User: The target here is a penicillin-binding protein from Deinococcus, possibly just one domain of it.
Target sequence: MKCPSGGLALGLLLMASPALAVPRLGEALPPHPWQTQRAPLELVVVYSHDCGDLGALWKDVLQAGVPVRAVNAEGVTAPAPGGVNVWRGEDATRFSRELRVRVYPSILLVREGRILSLWEGTIDLKALRELL
Starting binder sequence: MPLPDVVRLYVEDLEVEAERSDDDDPPGSYHLRIRNRRTGSSHYMLIEEADLIEIIEVFYSGRMDAEDQRRYIYRQFYRRNREEIRAARRAQQ

Folding the sequences together gives this model.
Amino acid sequence: MKCPSGGLALGLLLMASPALAVPRLGEALPPHPWQTQRAPLELVVVYSHDCGDLGALWKDVLQAGVPVRAVNAEGVTAPAPGGVNVWRGEDATRFSRELRVRVYPSILLVREGRILSLWEGTIDLKALRELL
Amino acid sequence: MPLPDVVRLYVEDLEVEAERSDDDDPPGSYHLRIRNRRTGSSHYMLIEEADLIEIIEVFYSGRMDAEDQRRYIYRQFYRRNREEIRAARRAQQ
Repeated sequence: MKCPSGGLALGLLLMASPALAVPRLGEALPPHPWQTQRAPLELVVVYSHDCGDLGALWKDVLQAGVPVRAVNAEGVTAPAPGGVNVWRGEDATRFSRELRVRVYPSILLVREGRILSLWEGTIDLKALRELL
Repeated sequence: MPLPDVVRLYVEDLEVEAERSDDDDPPGSYHLRIRNRRTGSSHYMLIEEADLIEIIEVFYSGRMDAEDQRRYIYRQFYRRNREEIRAARRAQQ
């Protein structure tokens, strides 16, 4: 699955079928490596190495004031800001598939391990900070 | 009269689409998508039918522009979750 800036082939698949449904809101996250160290609130950023410059997204997400979990949905190394641990590999790809992520980047607001809401493309930092 | 299975509210570059949940839980829920047509960004959330009715009433009142409408929808969605979110933030200190 490719980021919107680079993904014509994946866009064709999405047009032919909604099989890559938005993750079911309210559901628990699939198995993940921070399961025993979850924060009560966290942002989970699921992205691809094919994404263009995500610097603006990273800046916004890191200003939200909650822990950030970065998931590289593909096995190829992709840049992330210093100090952000990135989960990648076969298990991270499976996690992204089980979440039914269809657009990269996808940003999930997670409360106590359950998906409260999801953004595709970018986050509304102002609205989110007013809630936090 | 019950709300339809699909509700669409469009103003300027704001698109709001709500589709009745498949009734797993809780009953009376809608999957709501807020899309910004200028950026292509989407935000998805579950919302209760009662809150959606209020959103529809405010929308057709004609008193809000797109940005105010978007803020209002976020406030309705997060109204019930706000205390829980703030409590979670305090526990993270």
No experiment stands behind what follows: the structures and the effects on binding are all computed, not measured. The starting binder is the first parent. Tell me if R82I, in the binder's helix 2, is predicted to compromise binding.

Model: Yes, predicted binding is compromised, so the starting design remains the parent. R82 has no steady contact with the target, while I82 rests against the target's L131. That gain comes with a loss nearby: the binder's R70 no longer forms its salt bridge with the target's D124. Y44 also trades V22 for P23 on the target. One more greasy contact apparently doesn't repay what is lost, though the contacts don't fully settle why.

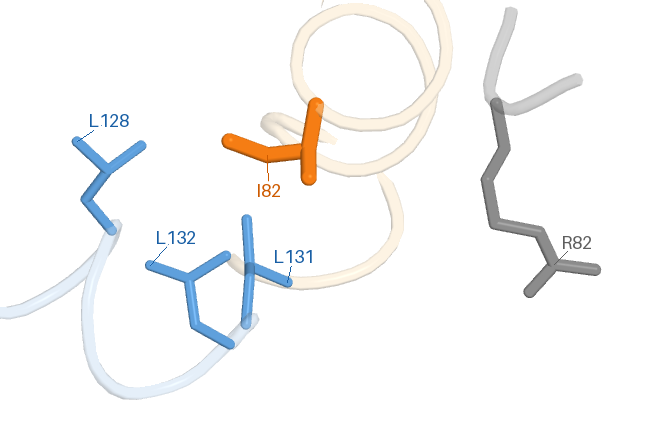
R82I, with the old side chain in gray, the new one in orange and the target's L128, L131 and L132 in blue; the old binder is laid onto the new pose. Throughout, dashed lines are the polar contacts of just the one model drawn; only those that persist from model to model count as bonds in the text.

User: The next step makes four replacements together: S41Y in strand 4, and Y74V, Y78K and E84D in helix 2. May I ask whether this variant is predicted to bind the target less or more avidly than the parent?

Model: Far less avidly, by prediction, and the parent stays. In the parent, S41 only grazes the target's E120, G121 and T122. Y74 lies against D124 and A127, Y78 against L131, and E84 pairs its negative charge with R111. The variant has no reliably predicted placement on the target, so its new contacts can't be read. A bulky tyrosine at the strand edge may be hard to fit, but with four changes at once the blame can't be assigned.

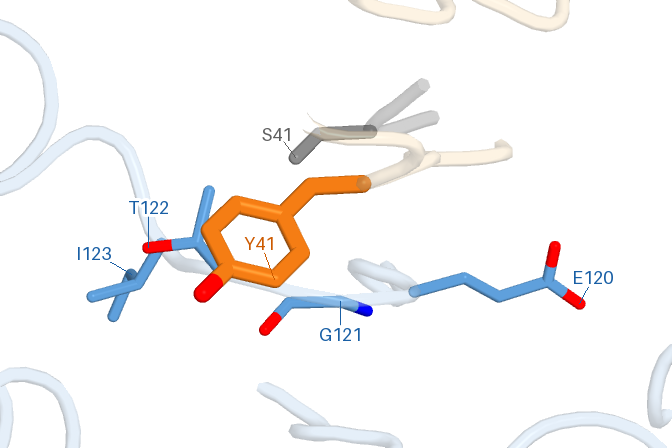
S41Y, with the variant laid onto the earlier design's pose, beside the target's E120, G121, T122 and I123.

User: Now Y44K and L46F in strand 4, with Y78E and A88P in helix 2. I was wondering whether the model makes this a weaker binder of the target.

Model: Yes, a much weaker binder by prediction; the parent is unchanged. Y44 is a busy residue: its ring touches the target's V22, L118 and E120, its side chain hydrogen-bonds to R102 and E120, and its backbone pairs with that of L118. L46 covers L25, Y78 covers L131, and A88 sits on P40 and L41. Again no trustworthy pose emerges to show what replaces these contacts. Proline tends to disturb a helix, which may contribute at 88, but no single replacement can be held responsible.

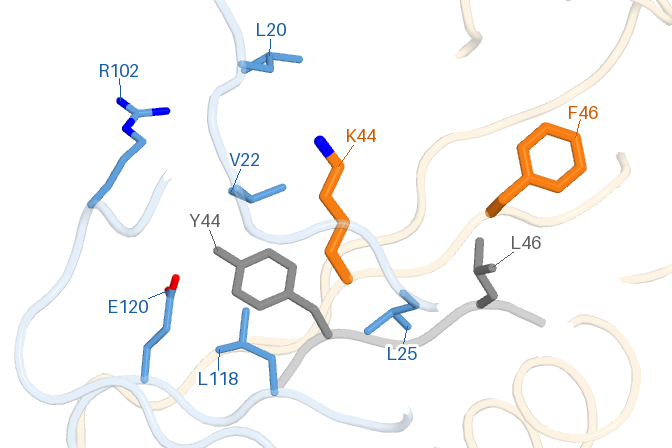
Y44K and L46F, near the target's V22, L25, R102, L118 and E120.

User: Take Y44 by itself, then. Would you expect Y44W to help this binder engage the target?

Model: No, predicted engagement seems unaffected, and the parent is kept. W44 still lies against the target's L118 and E120, keeps the backbone pairing with L118 and keeps a hydrogen bond to E120. It gives up V22 and the hydrogen bond to R102, and gains P23 and L25. Both side chains are large and aromatic with a polar group, which probably explains why one can stand in for the other.

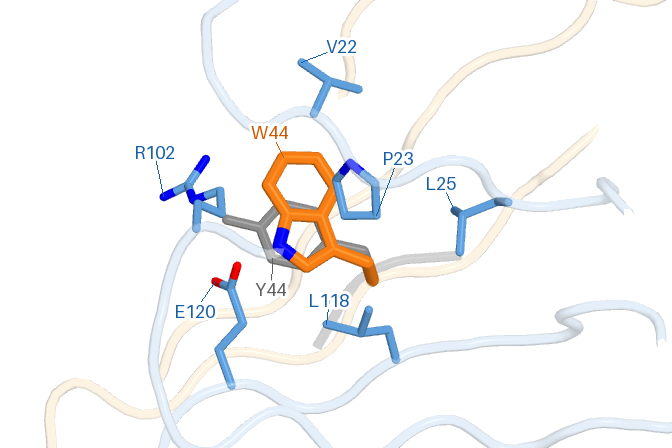
Y44W, among the target's V22, P23, L25, R102, L118 and E120.

User: Next door is S42A, also in strand 4. Which better describes this variant: a stronger predicted binder than the parent, or a weaker one?

Model: A stronger one, so S42A is carried forward and becomes part of the parent. The backbone of residue 42 pairs with the backbone of the target's E120 before and after, so losing the serine hydroxyl costs nothing there. A42 also places its methyl group against E120, and the binder's E19 now touches the target's A19. A small side chain with no polar group to satisfy seems to suit this spot.

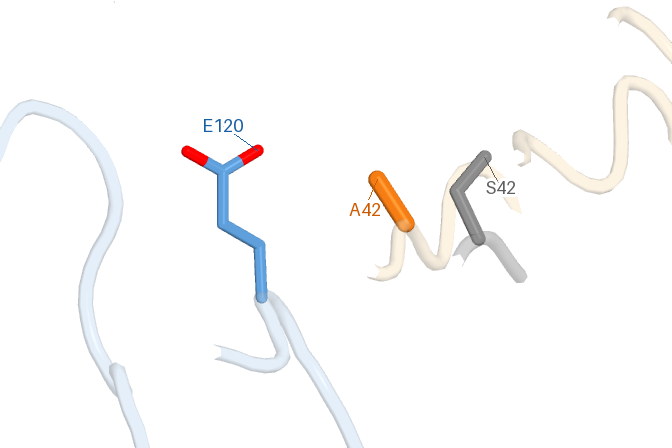
S42A, facing the target's E120.

User: With A42 in place, the next step combines R8K in strand 1, Y44L and L46Y in strand 4, and Q92R in helix 2. Tell me if this set is expected to compromise binding.

Model: Yes, predicted binding is badly compromised, and the S42A design remains the parent. L44 keeps the backbone pairing with the target's L118 but loses the side-chain hydrogen bond to E120 and the contact with L25. Y46 still covers L25. R92 keeps only P40, where Q92 also reaches A39 and L41 and hydrogen-bonds to the backbone of L41. R8 merely brushes S17 and P18, and K8 has no steady contact. The whole pose shifts, and E84 loses its salt bridge with R111. The lost polar contacts at 44 and 92 may both matter, but the set doesn't separate them.

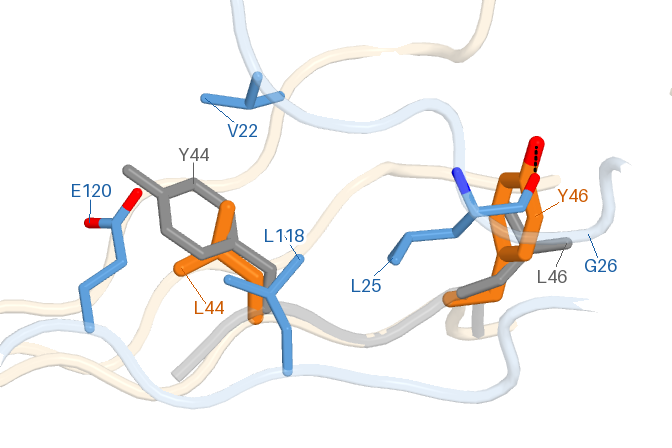
Y44L and L46Y, near the target's V22, L25, L118 and E120.

User: Consider I85R in helix 2. May I ask whether it is predicted to bind the target less or more avidly than the parent?

Model: Far less avidly, by prediction; the parent stands. I85 nestles among three of the target's leucines, L116, L131 and L132. R85 leaves all three and lies against R111 instead. The binder shifts, and A88 loses P40 while R89 loses L41. The likely reason is that a charged side chain suits a greasy patch poorly, and here it also ends up beside another positive charge.

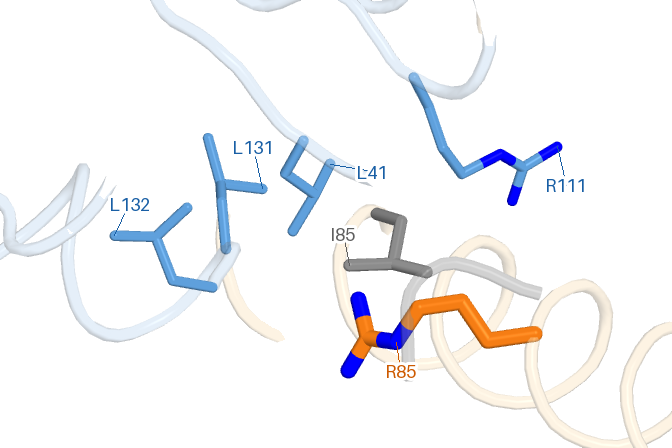
I85R, with the old binder laid onto the new pose, near the target's L41, R111, L131 and L132.

User: A88K is next, one helical turn further along. I was wondering whether it is predicted to make this a weaker binder.

Model: Yes, a weaker binder by prediction, so the parent doesn't change. A88 is small and sits against the target's P40. K88 leaves P40 and reaches E112, where it forms a salt bridge. Elsewhere, R89 loses its contact with V66, and the binder's R33 comes near the target's R102, a pairing of like charges. The new salt bridge evidently doesn't compensate, perhaps because the longer side chain gives up the close fit at P40.

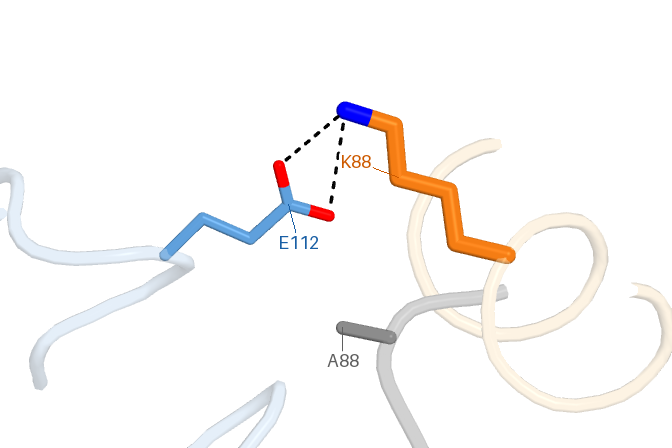
A88K, with the old binder laid onto the new pose, beside the target's E112.

User: Four replacements again: P26H in a loop, H31N in strand 3, S41D in strand 4 and Y78K in helix 2. Would you expect them to help this binder engage the target?

Model: Yes, they are predicted to help, and all four join S42A in the parent. H26 touches the target's G26, where P26 has no steady contact. N31 is a lighter presence than H31, only skimming L20 and L25 rather than resting on V22 and L25. D41, like S41, stays at the margin near E120 and T122. K78 keeps L131 but drops Y78's contact with E130 and its hydrogen bond to that residue's backbone. Y44 gains a hydrogen bond from its own backbone to S117, and E17 gains L20. These gains may contribute, but the improvement belongs to the set, not to any one member.

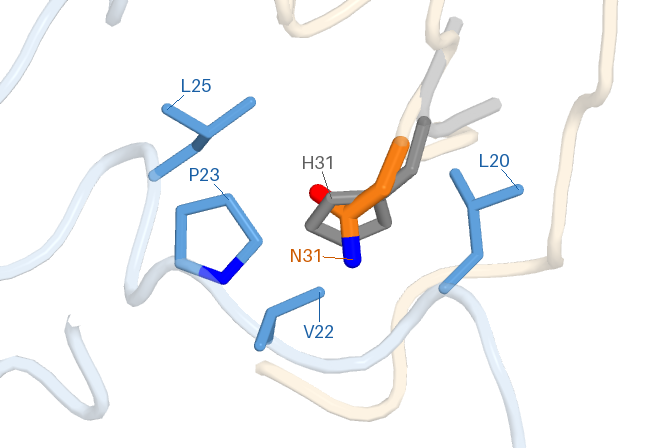
H31N, near the target's L20, V22, P23 and L25.

User: In this new parent, I85R comes up again. Which better describes the variant: a stronger predicted binder than the parent, or a weaker one?

Model: A weaker one, so the parent is kept. I85 again touches the target's L116, L131 and L132, and R85 again swaps them for R111. The pose shifts, with A88 losing P40 and R89 losing both L41 and L132. The same inference fits: this pocket favors a greasy side chain, and the changed surroundings don't make arginine welcome.

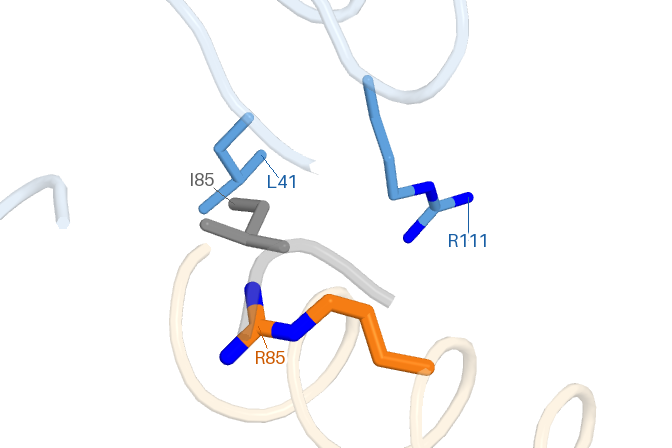
I85R in the newer parent, with the old binder laid onto the new pose, near the target's L41 and R111.

User: Y74V, seen earlier only in company, is now made alone in helix 2. Tell me if it is predicted to compromise binding.

Model: It doesn't; it is predicted to strengthen it, and V74 enters the parent. In this parent Y74 has no steady contact with the target, whereas V74 settles against E130 and L131. R70 gains a salt bridge with E130, and D41 gains a hydrogen bond to the backbone of T122. There are costs, since E84 loses its salt bridge with R111 and I85 loses L131. A smaller, greasy side chain probably fits better here than a tyrosine left without a partner.

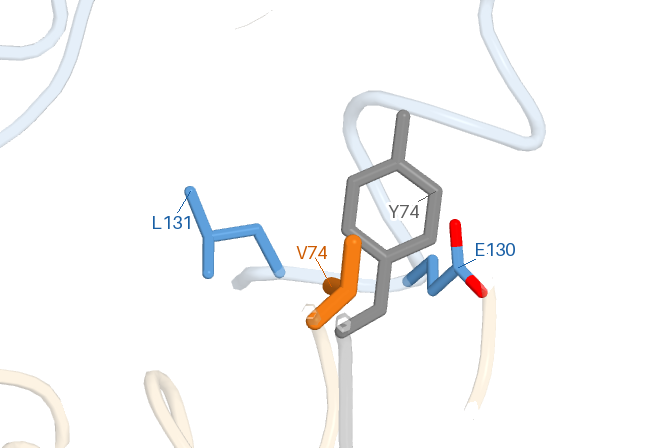
Y74V, beside the target's E130 and L131.

User: Back to position 88, this time with A88I. May I ask whether it is predicted to bind the target less or more avidly than the parent?

Model: Less avidly, by prediction, so A88 stays. I88 keeps P40 and adds the target's R111 and E112, but loses L41. Its neighbors pay too: R89 loses L132, A91 loses P40 and Q92 loses L41. E84 does regain its salt bridge with R111. As with lysine, the likely problem is size, since a larger side chain appears to disturb the close fit around alanine.

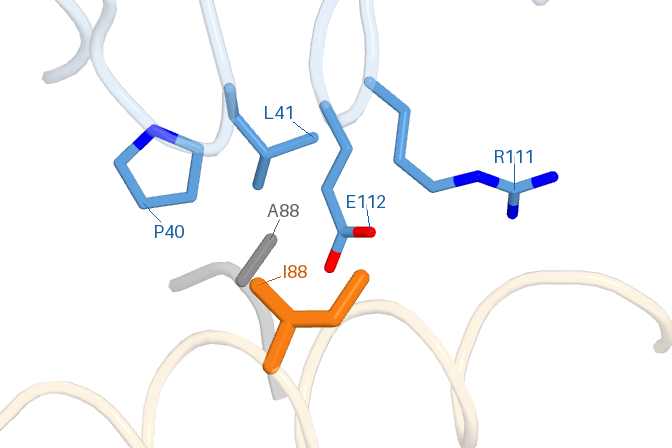
A88I, near the target's P40, L41, R111 and E112.

User: And R71D, also in helix 2? I was wondering whether the model makes it a weaker binder.

Model: Yes, a far weaker binder by prediction; the parent remains. R71 itself only skims the target's E130, and D71 has no steady contact. The larger losses are around it: R70 no longer forms its salt bridge with E130, H26 loses G26 and Y44 loses P23. Replacing a positive charge with a negative one near an acidic residue is probably unfavorable, though so large a drop is more than these contacts readily explain.

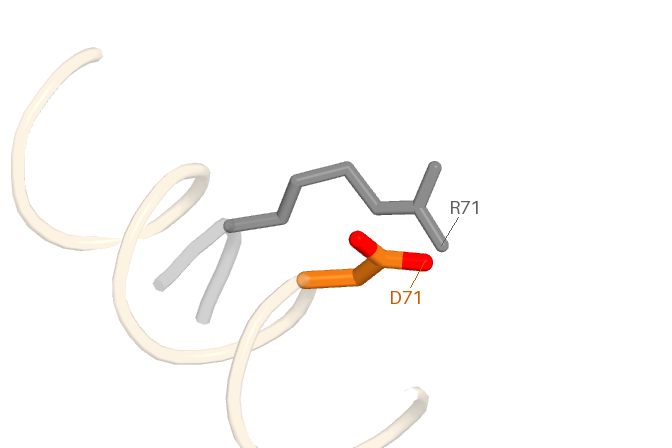
R71D, with the old binder laid onto the new pose; no target residue is close enough to be drawn.

User: Would you expect N81D, in the same helix, to help the binder engage the target?

Model: No, it is predicted to hinder engagement, so N81 is retained. N81 lightly touches the target's L116, and D81 lightly touches R111 instead. An acid near an arginine might sound helpful, yet no salt bridge forms. R70 moves its own salt bridge from E130 to D124, R89 loses its hydrogen bond to the backbone of L132, and D41 loses the one to the backbone of T122. Those losses are consistent with the result, but why this replacement causes them isn't clear.

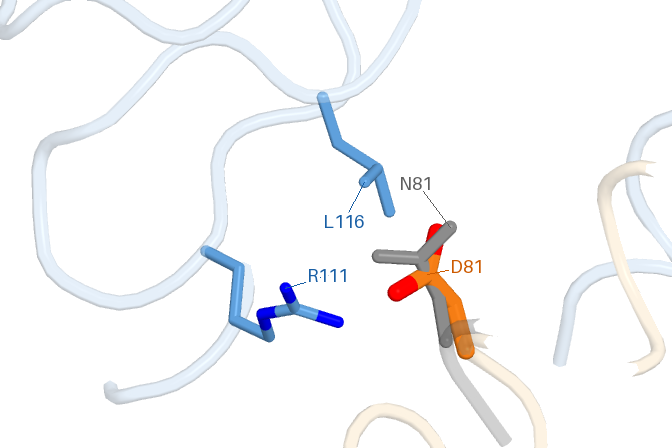
N81D, between the target's R111 and L116.

User: Now A42G and H43N in strand 4, with K78E and A88P in helix 2. Which better describes this variant: a stronger predicted binder than the parent, or a weaker one?

Model: A much weaker one, and the parent is unchanged. A42 holds the backbone pairing with the target's E120. H43 lies against W119 and hydrogen-bonds to S117 and W119. K78 touches L131 and hydrogen-bonds to the backbone of E130, while A88 rests on P40 and L41. The variant's placement is too uncertain to show new contacts. Putting a negative charge near E130 and a proline in the helix are both plausible harms, but the four effects can't be separated.

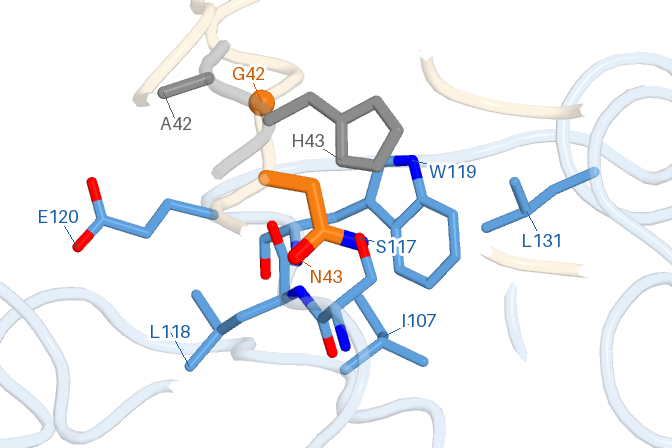
A42G and H43N, with the variant laid onto the earlier design's pose, near the target's S117, W119 and E120.

User: Tell me if F77H, in helix 2, is predicted to compromise binding.

Model: Yes, predicted binding is compromised, and F77 stays. The phenylalanine touches the target's L116, S117 and L131; the histidine keeps only L131. Y44 picks up L20 and V22 but loses P23, and R71 gains E130. Histidine is still aromatic, but it is smaller and more polar, which probably makes it a poorer filler for this greasy site.

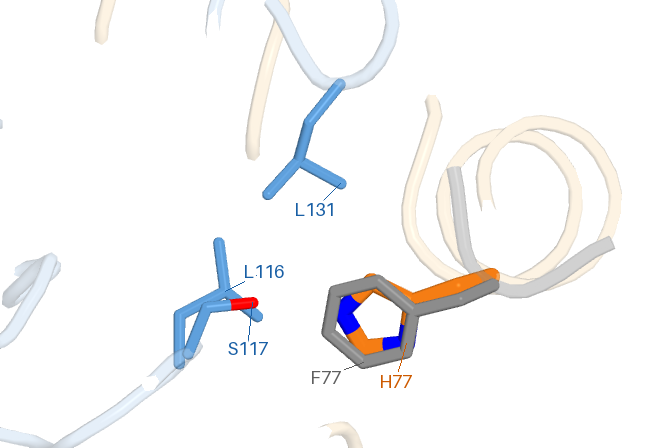
F77H, near the target's L116, S117 and L131.

User: Which design does that leave as the best, and how does it compare with the start?

Model: The parent carrying S42A, P26H, H31N, S41D, Y78K and Y74V is the best of all, and it is predicted to bind far better than the starting design.
Final binder sequence: MPLPDVVRLYVEDLEVEAERSDDDDHPGSYNLRIRNRRTGDAHYMLIEEADLIEIIEVFYSGRMDAEDQRRYIVRQFKRRNREEIRAARRAQQ

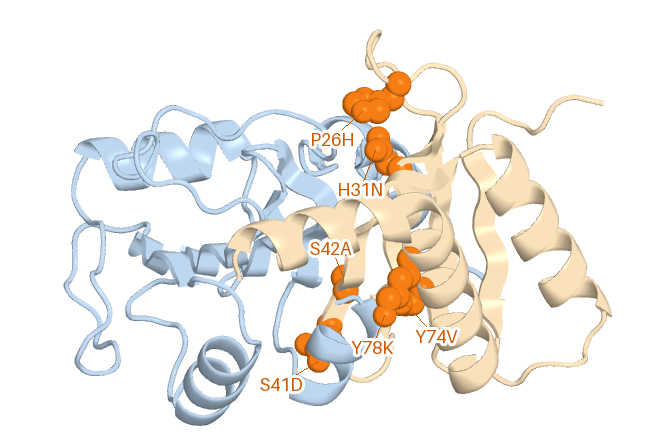
The whole final complex, with the target in pale blue, the binder in pale orange and the side chains that differ from the start as orange spheres.

User: What, then, does this target want from a binder?

Model: The predictions favor two cooperating surfaces. The first is strand 4, whose backbone pairs with the target's L118 and E120. Position 42 favors a small side chain, with alanine better than serine. Position 44 accepts tyrosine or tryptophan about equally; lysine and leucine appear there only in sets that fare far worse. H43, against S117 and W119, and L46, against L25, look worth keeping, but neither is tested alone.

The second surface is helix 2, facing the target's L116, L131, L132, P40 and L41. The predictions favor a greasy side chain at 85, where arginine fails twice, and phenylalanine over histidine at 77. Valine at 74 helps when tested alone, despite its place in an earlier failed set. Position 88 favors alanine: lysine and isoleucine are both worse, and proline appears only in failed sets.

Charge needs placing with care. Near the target's acidic D124 and E130, R70 can form salt bridges, and aspartate at 71 is strongly disfavored. Lysine at 78 belongs to one helpful set and one harmful one, while glutamate there appears only in harmful ones, so avoiding an acid is a reasonable but unproven guess. R82 and N81 are also best left alone, even though their own contacts are slight. Above all, a new contact or salt bridge is a poor bargain if it disturbs the fit of its neighbors.